# A helical minibinder on the sheet of a Clostridium fessum protein

The binder covers a surface made mostly of β-strands, where tyrosine, isoleucine and leucine side chains lie among polar and charged ones. This surface belongs to a threonine/serine exporter-like N-terminal domain-containing protein from Clostridium fessum. The 86-residue minibinder meets it with its first two helices.

Target sequence: MDLLIRQMLNIGEAMYYAGAEISRIEETLYRLGKAYGAEHMNVYAITSSILITMEFRGMEAVTQSRRIRRDAMDLSKLNHLYRLCCDCIDSPIPVKL

Starting design: SSEALDLLEEAVANLKLVLDEAERKGVSKDRADKLEDIVRVQKKQAKKLMDKLKAEGASDEDKRIVKGLQKELDDYTKRVDKLKAR

Modelled complex:
């Protein structure tokens, strides 16, 4: 159950960064959980967070969540790309030379 | 148990963000019902983690952290109740 919810959170986060509307993310994750046999699904999303509650027959319900830091992720993505460029300048030649 | 504690801390922090927005913007009865369900389940998860930490003889610090999270979740229950009453 925990692995499934984590992958669903990964999918929801990816959908958010791809520009999907919140309601579409909620609907998609709801359908995924039901398709995998969840007896009860609750997907609640806002711009900054996705919360998923799943319950399978005979098991206690579980909630997991993922914070979406679009502004911080955008800034972090740019900074990460910049650092990769700097690292490549410093490092990619040493193995060959 | 360390991973479970981290996940619970993140979940409670994210729930705070969600409740803050719900109180600011207002929410439908359906969405308030969903928030109630989330808080209820997180409270059960926190209790389950506390029981596990006690059984494992976990540090007093870890137990204190989970107890604090339980108090936050009790507050969130009251906040959701107010949202549903609106």
């Amino acid at each position: 159950m925990d692995l499934l919810i984590r992958q669903m959170l990964n999918i929801g986060e990816a959908m958010y960064y791809a520009g999907a509307e919140i309601s579409r993310i909620e609907e998609t994750l709801y359908r995924l959980g039901k398709a995998y046999g969840a007896e009860h699904m609750n997907v609640y999303a806002i711009t900054s967070s996705i919360l998923i509650t799943m319950e399978f027959r005979g098991m206690e319900a579980v909630t997991q969540s993922r914070r979406i830091r679009r502004d911080a992720m955008d800034l972090s993505k740019l900074n990460h790309l910049y650092r990769l460029c700097c690292d490549c300048i410093d490092s990619p030649i040493p193995v060959k030379l | 148990s360390s991973e479970a504690l981290d996940l619970l801390e993140e979940a409670v922090a994210n729930l705070k963000l969600v409740l803050d927005e719900a109180e600011r913007k207002g929410v439908s009865k359906d969405r308030a019902d969903k928030l109630e369900d989330i808080v209820r389940v997180q409270k059960k998860q926190a209790k389950k983690l506390m029981d596990k930490l006690k059984a494992e003889g976990a540090s007093d610090e870890d137990k204190r952290i989970v107890k604090g999270l339980q108090k936050e979740l009790d507050d969130y229950t009251k906040r959701v109740d107010k949202l549903k009453a609106r």

All structures and binding outcomes here come from computation, and none has been measured. Each mutation is made in the working design, the best so far, and compared with it.

## 1. Arg31 to Asn

Mutating Arg31 to Asn in the binder's second helix reduces predicted binding. Arginine forms a salt bridge with target Glu26 and hydrogen bonds to Tyr44 and the Ala45 backbone. Short, neutral asparagine keeps only the packing against Tyr44, and contacts gained elsewhere apparently do not compensate. Arg31 stays.

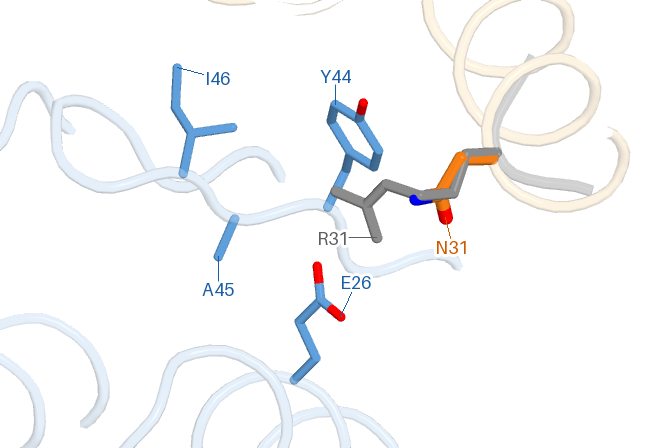
Arg31 to Asn near target Glu26, Tyr44 and Ala45, with the old side chain gray, the new one orange and target residues blue. Dashes in these pictures mark polar contacts in a single prediction; the description keeps to bonds found in a majority of the models.

## 2. Ala11 to Val

With Ala11 mutated to Val in the first helix, predicted affinity increases. Alanine only grazes target Ser65, whereas valine rests against Thr63 and Gln64, probably filling spare room. Binder Gln42 also gains a hydrogen bond to Thr63, though some packing is lost elsewhere. Val11 enters the working design.

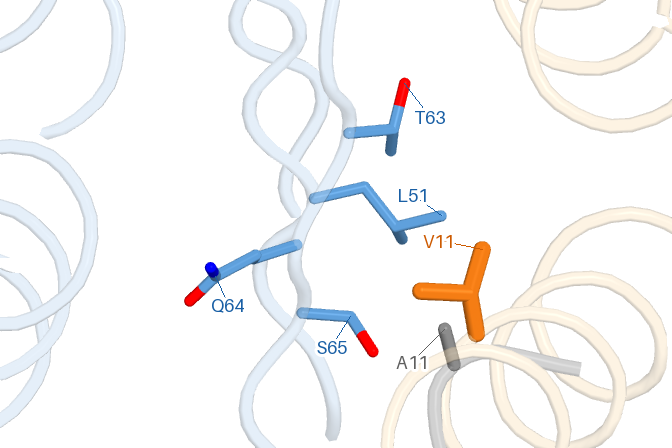
Ala11 to Val beside target Thr63, Gln64 and Ser65.

## 3. Ala22 to Ile

Changing Ala22 to Ile in the first helix sends computed binding down. Both residues only brush target Tyr44, while hydrogen bonds from binder Arg31, Asp37 and Gln42 to the target disappear. The added bulk may shift the helices. Alanine is retained.

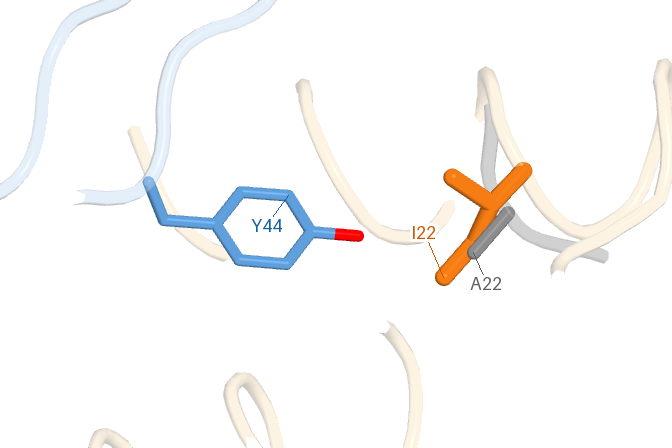
Ala22 to Ile near target Tyr44.

## 4. Glu21 to Ile

The Glu21 to Ile design is predicted to bind worse. Glutamate lies against target Ile46 from the first helix, but isoleucine makes only glancing contact with Ile46 and Ser48. A hydrophobic side chain seems of little use if it cannot reach its partner, and Glu21 remains.

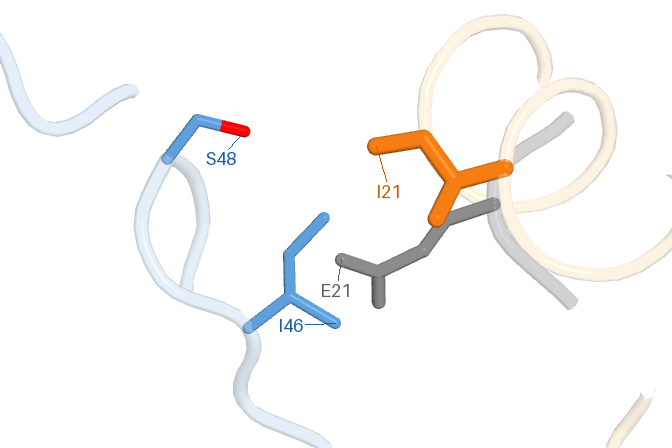
Glu21 to Ile with target Ile46 and Ser48.

## 5. Asn14 to Asp

Mutating Asn14 to Asp in the first helix improves predicted binding. Aspartate has nearly the same shape and preserves the packing against target Ser49 and Ser65 and the hydrogen bond to Ser65. Its charge adds a salt bridge with Arg67, the likely source of the gain. Asp14 is carried forward.

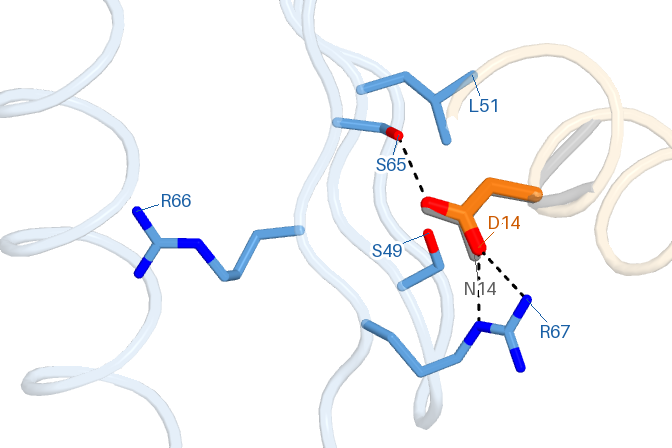
Asn14 to Asp among target Ser49, Ser65 and Arg67.

## 6. Lys63 to Met

Predicted binding is unchanged when binder Lys63 becomes Met. The position lies in the third helix, and neither side chain makes lasting contact with the target. The mutation is dropped.

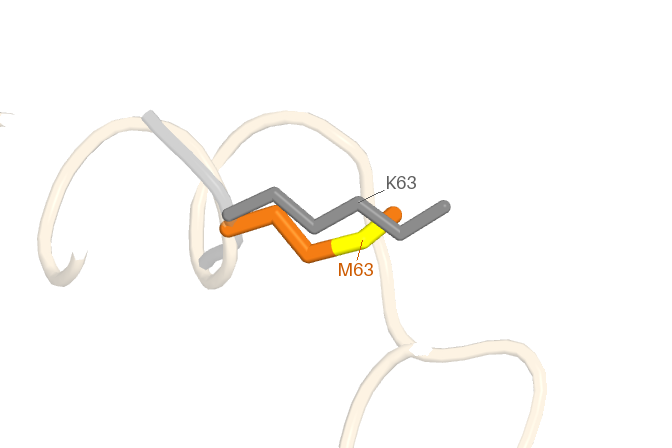
Lys63 to Met, with no target residue near enough to draw.

## 7. Val18 to Trp

Replacing Val18 with Trp lowers predicted affinity sharply. Valine sits in the first helix against target Tyr44 and Ile46. The tryptophan design cannot be placed reliably on the target, so its contacts are uncertain, but the large ring plausibly does not fit. Val18 stays.

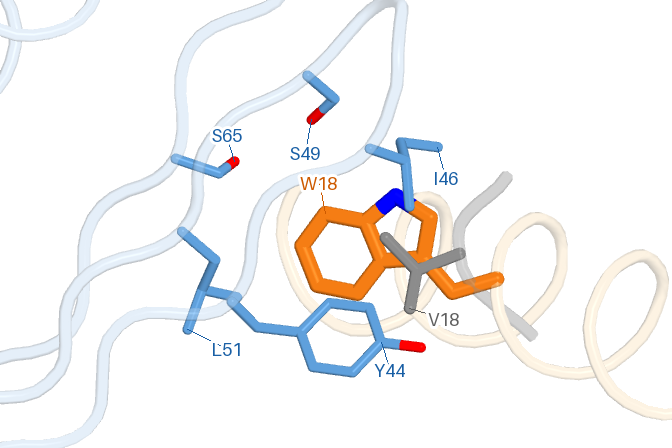
Val18 to Trp near target Tyr44, Ile46 and Leu51.

## 8. Lys48 to Arg

Mutating Lys48 to Arg in the second helix leaves computed binding about level. Both form a salt bridge with target Glu60, and arginine's extra packing there brings no evident benefit. The working design keeps lysine.

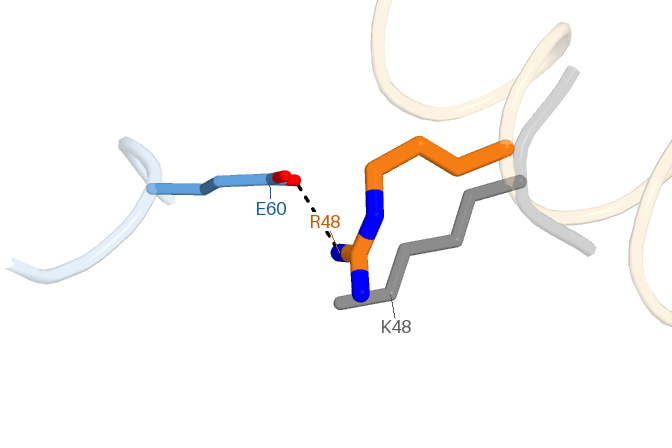
Lys48 to Arg opposite target Glu60.

## 9. Ala13 to Gln

The Ala13 to Gln design is predicted to bind about as well as the working design. From this first-helix position, either residue only skims target Arg67, so the longer side chain finds no new partner. Alanine remains.

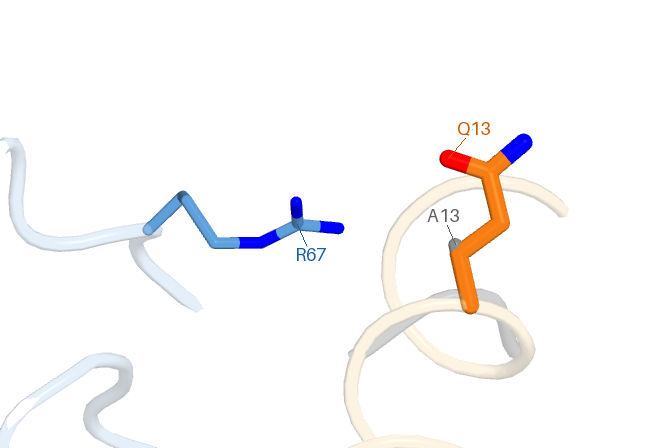
Ala13 to Gln near target Arg67.

## 10. Arg31 to Phe

With Arg31 mutated to Phe, computed binding goes far down. No dependable bound arrangement emerges. Phenylalanine cannot supply arginine's salt bridge to target Glu26 or its hydrogen bond to the Ala45 backbone, which may be why. It is not adopted.

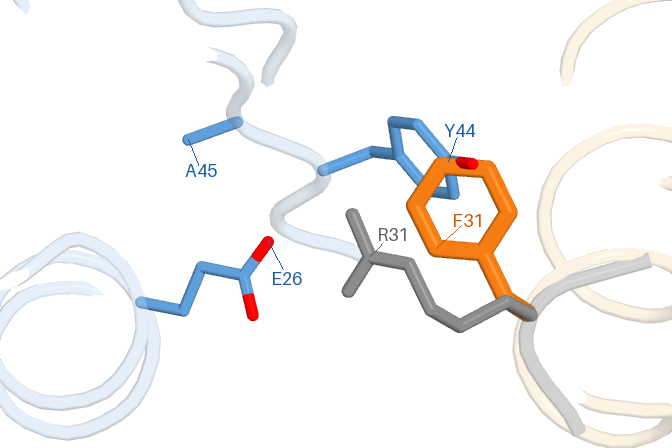
Arg31 to Phe, overlaid on the earlier design's pose, with target Glu26, Tyr44 and Ala45.

## 11. Ala22 to Met

Mutating Ala22 to Met greatly reduces predicted binding. Methionine adds a faint touch on target Ile46 to the one on Tyr44, and the contacts do not explain so large a drop. Together with the isoleucine result, it suggests this position needs to be small. Ala22 is kept.

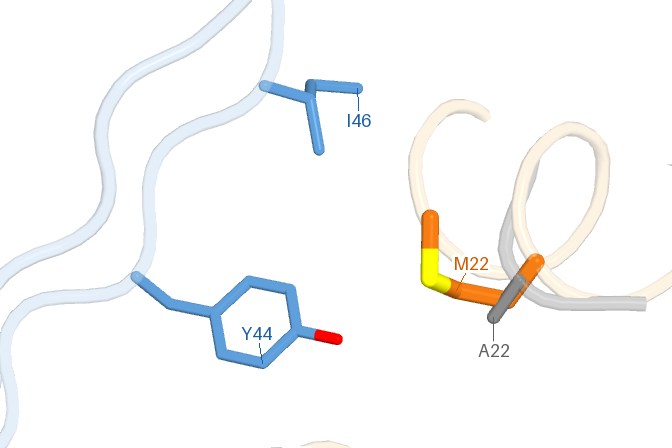
Ala22 to Met near target Tyr44 and Ile46.

## 12. Arg31 to Met

Predicted affinity decreases steeply when Arg31 becomes Met. Methionine is long and flexible and still leans on target Tyr44, but the bonds to Glu26 and the Ala45 backbone are gone. Asparagine, phenylalanine and methionine all lack arginine's charged tip, which appears to be what matters. Arginine stays.

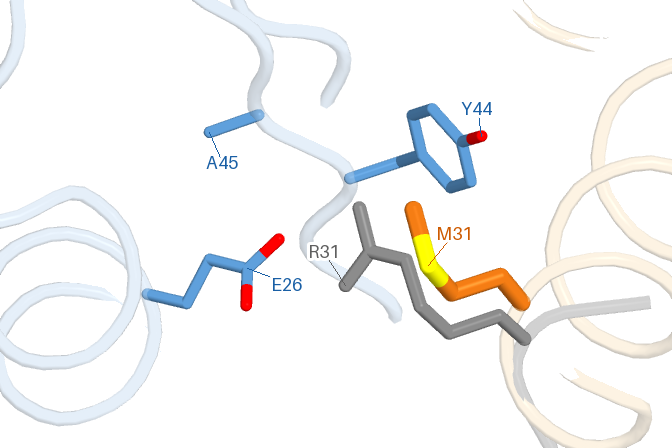
Arg31 to Met with target Glu26, Tyr44 and Ala45.

## 13. Leu35 to Lys

The Leu35 to Lys design, mutated in the second helix, is predicted to bind worse. Lysine keeps leucine's contact with target Tyr44 and even adds a hydrogen bond to it. The contacts alone do not account for the loss, though partly burying a charge could be costly. Leu35 is retained.

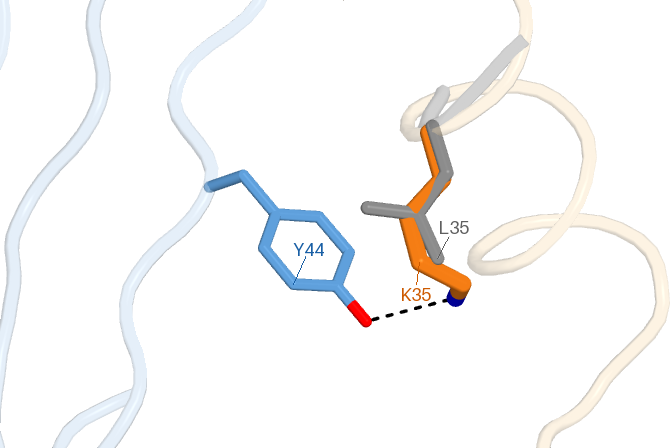
Leu35 to Lys against target Tyr44.

## 14. Asp14 to Tyr

Changing Asp14 to Tyr brings a large fall in computed binding. The ring lies along target Ser65, Arg66 and Arg67, without the Ser65 hydrogen bond or the Arg67 salt bridge. Binder Leu15 and Leu17 also lose their contacts with Leu51 and Arg67, suggesting that the bulk displaces the helix. Asp14 remains.

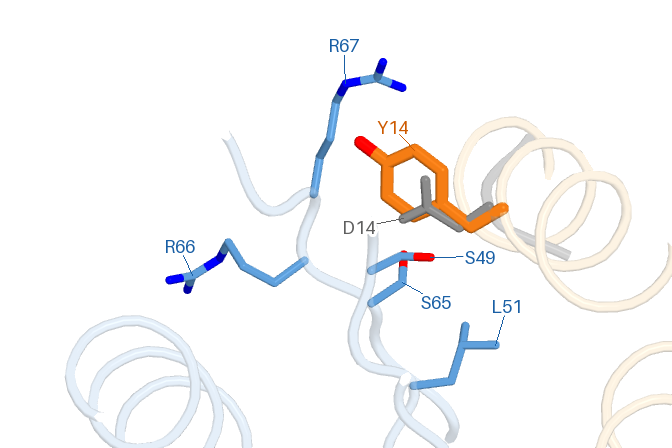
Asp14 to Tyr beside target Ser65, Arg66 and Arg67.

## 15. Gln42 to Asn

Shortening binder Gln42 to Asn in the second helix increases predicted affinity. By now glutamine has only marginal contact with target Thr63, while asparagine hydrogen bonds to it, so the shorter amide seems to suit the distance. Binder Gln45 also gains a hydrogen bond to Glu60, and Asp14 and Ile38 add packing. The mutation joins the working design.

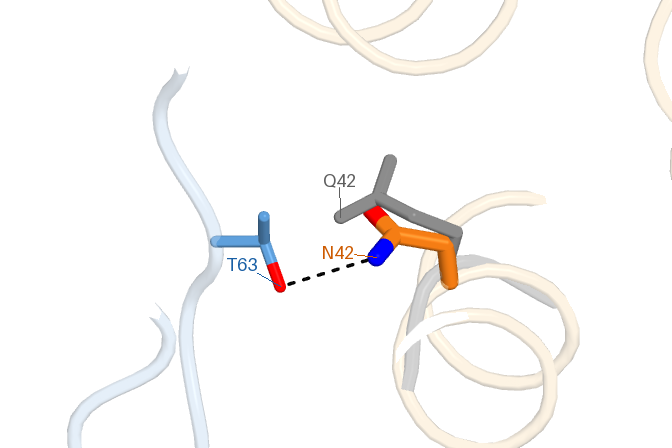
Gln42 to Asn next to target Thr63.

## 16. Asp14 to Leu

When Asp14 is mutated to Leu, predicted binding is reduced. Leucine touches target Ser49, Ser65, Arg66 and Arg67, but gives up hydrogen bonds to both serines and the Arg67 salt bridge. As with tyrosine, packing appears a poor substitute for these polar bonds. Aspartate is kept.

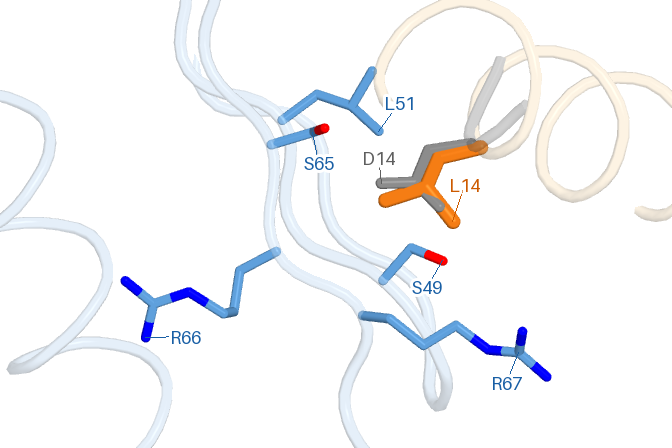
Asp14 to Leu among target Ser49, Ser65, Arg66 and Arg67.

## 17. Glu3 to Lys

Mutating Glu3 to Lys leaves predicted binding essentially unchanged. A salt bridge with target Arg6 gives way to neighbouring positive charges. At the start of the first helix, this pair is probably solvent-exposed enough to matter little. Glu3 stays.

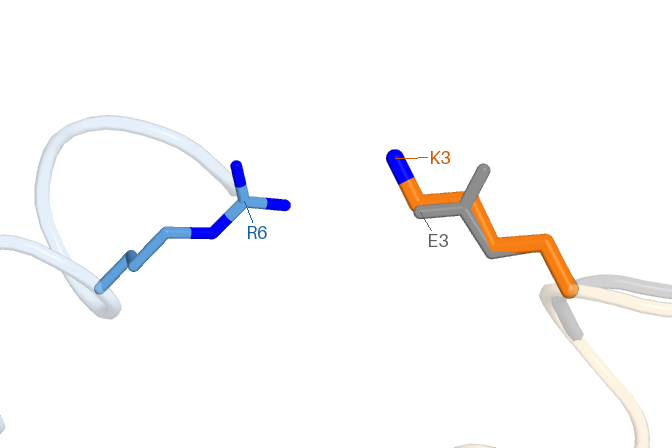
Glu3 to Lys near target Arg6.

## What the target wants from a binder

The best design is number 15, carrying Ala11 to Val, Asn14 to Asp and Gln42 to Asn. It is predicted to bind far better than the starting design, with a confidently modelled interface.

Final design: SSEALDLLEEVVADLKLVLDEAERKGVSKDRADKLEDIVRVNKKQAKKLMDKLKAEGASDEDKRIVKGLQKELDDYTKRVDKLKAR

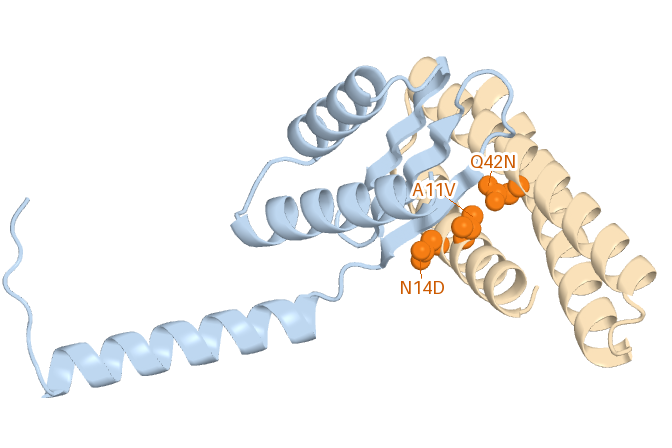
The final complex, with the target pale blue, the binder pale orange and side chains that differ from the start as orange spheres.

The predictions favor a compact hydrophobic centre. Binder Val18, Leu35 and Ile38 cover target Tyr44, supported by the untested Leu15 against Leu51 and Val41 against Thr53. Valine at binder position 11 extends the packing to target Thr63 and Gln64.

Around this centre, they favor matched polar side chains: Arg31 for target Glu26 and the Ala45 backbone, Asp14 for target Ser49, Ser65 and Arg67, and asparagine at binder position 42 for Thr63. Lysine or arginine at position 48 pairs with target Glu60, while the mutations tried at binder positions 3, 13 and 63 make little difference.

The models argue against bulk at binder positions 18 and 22, uncharged replacements for Arg31 or Asp14, lysine at 35 and isoleucine in place of Glu21.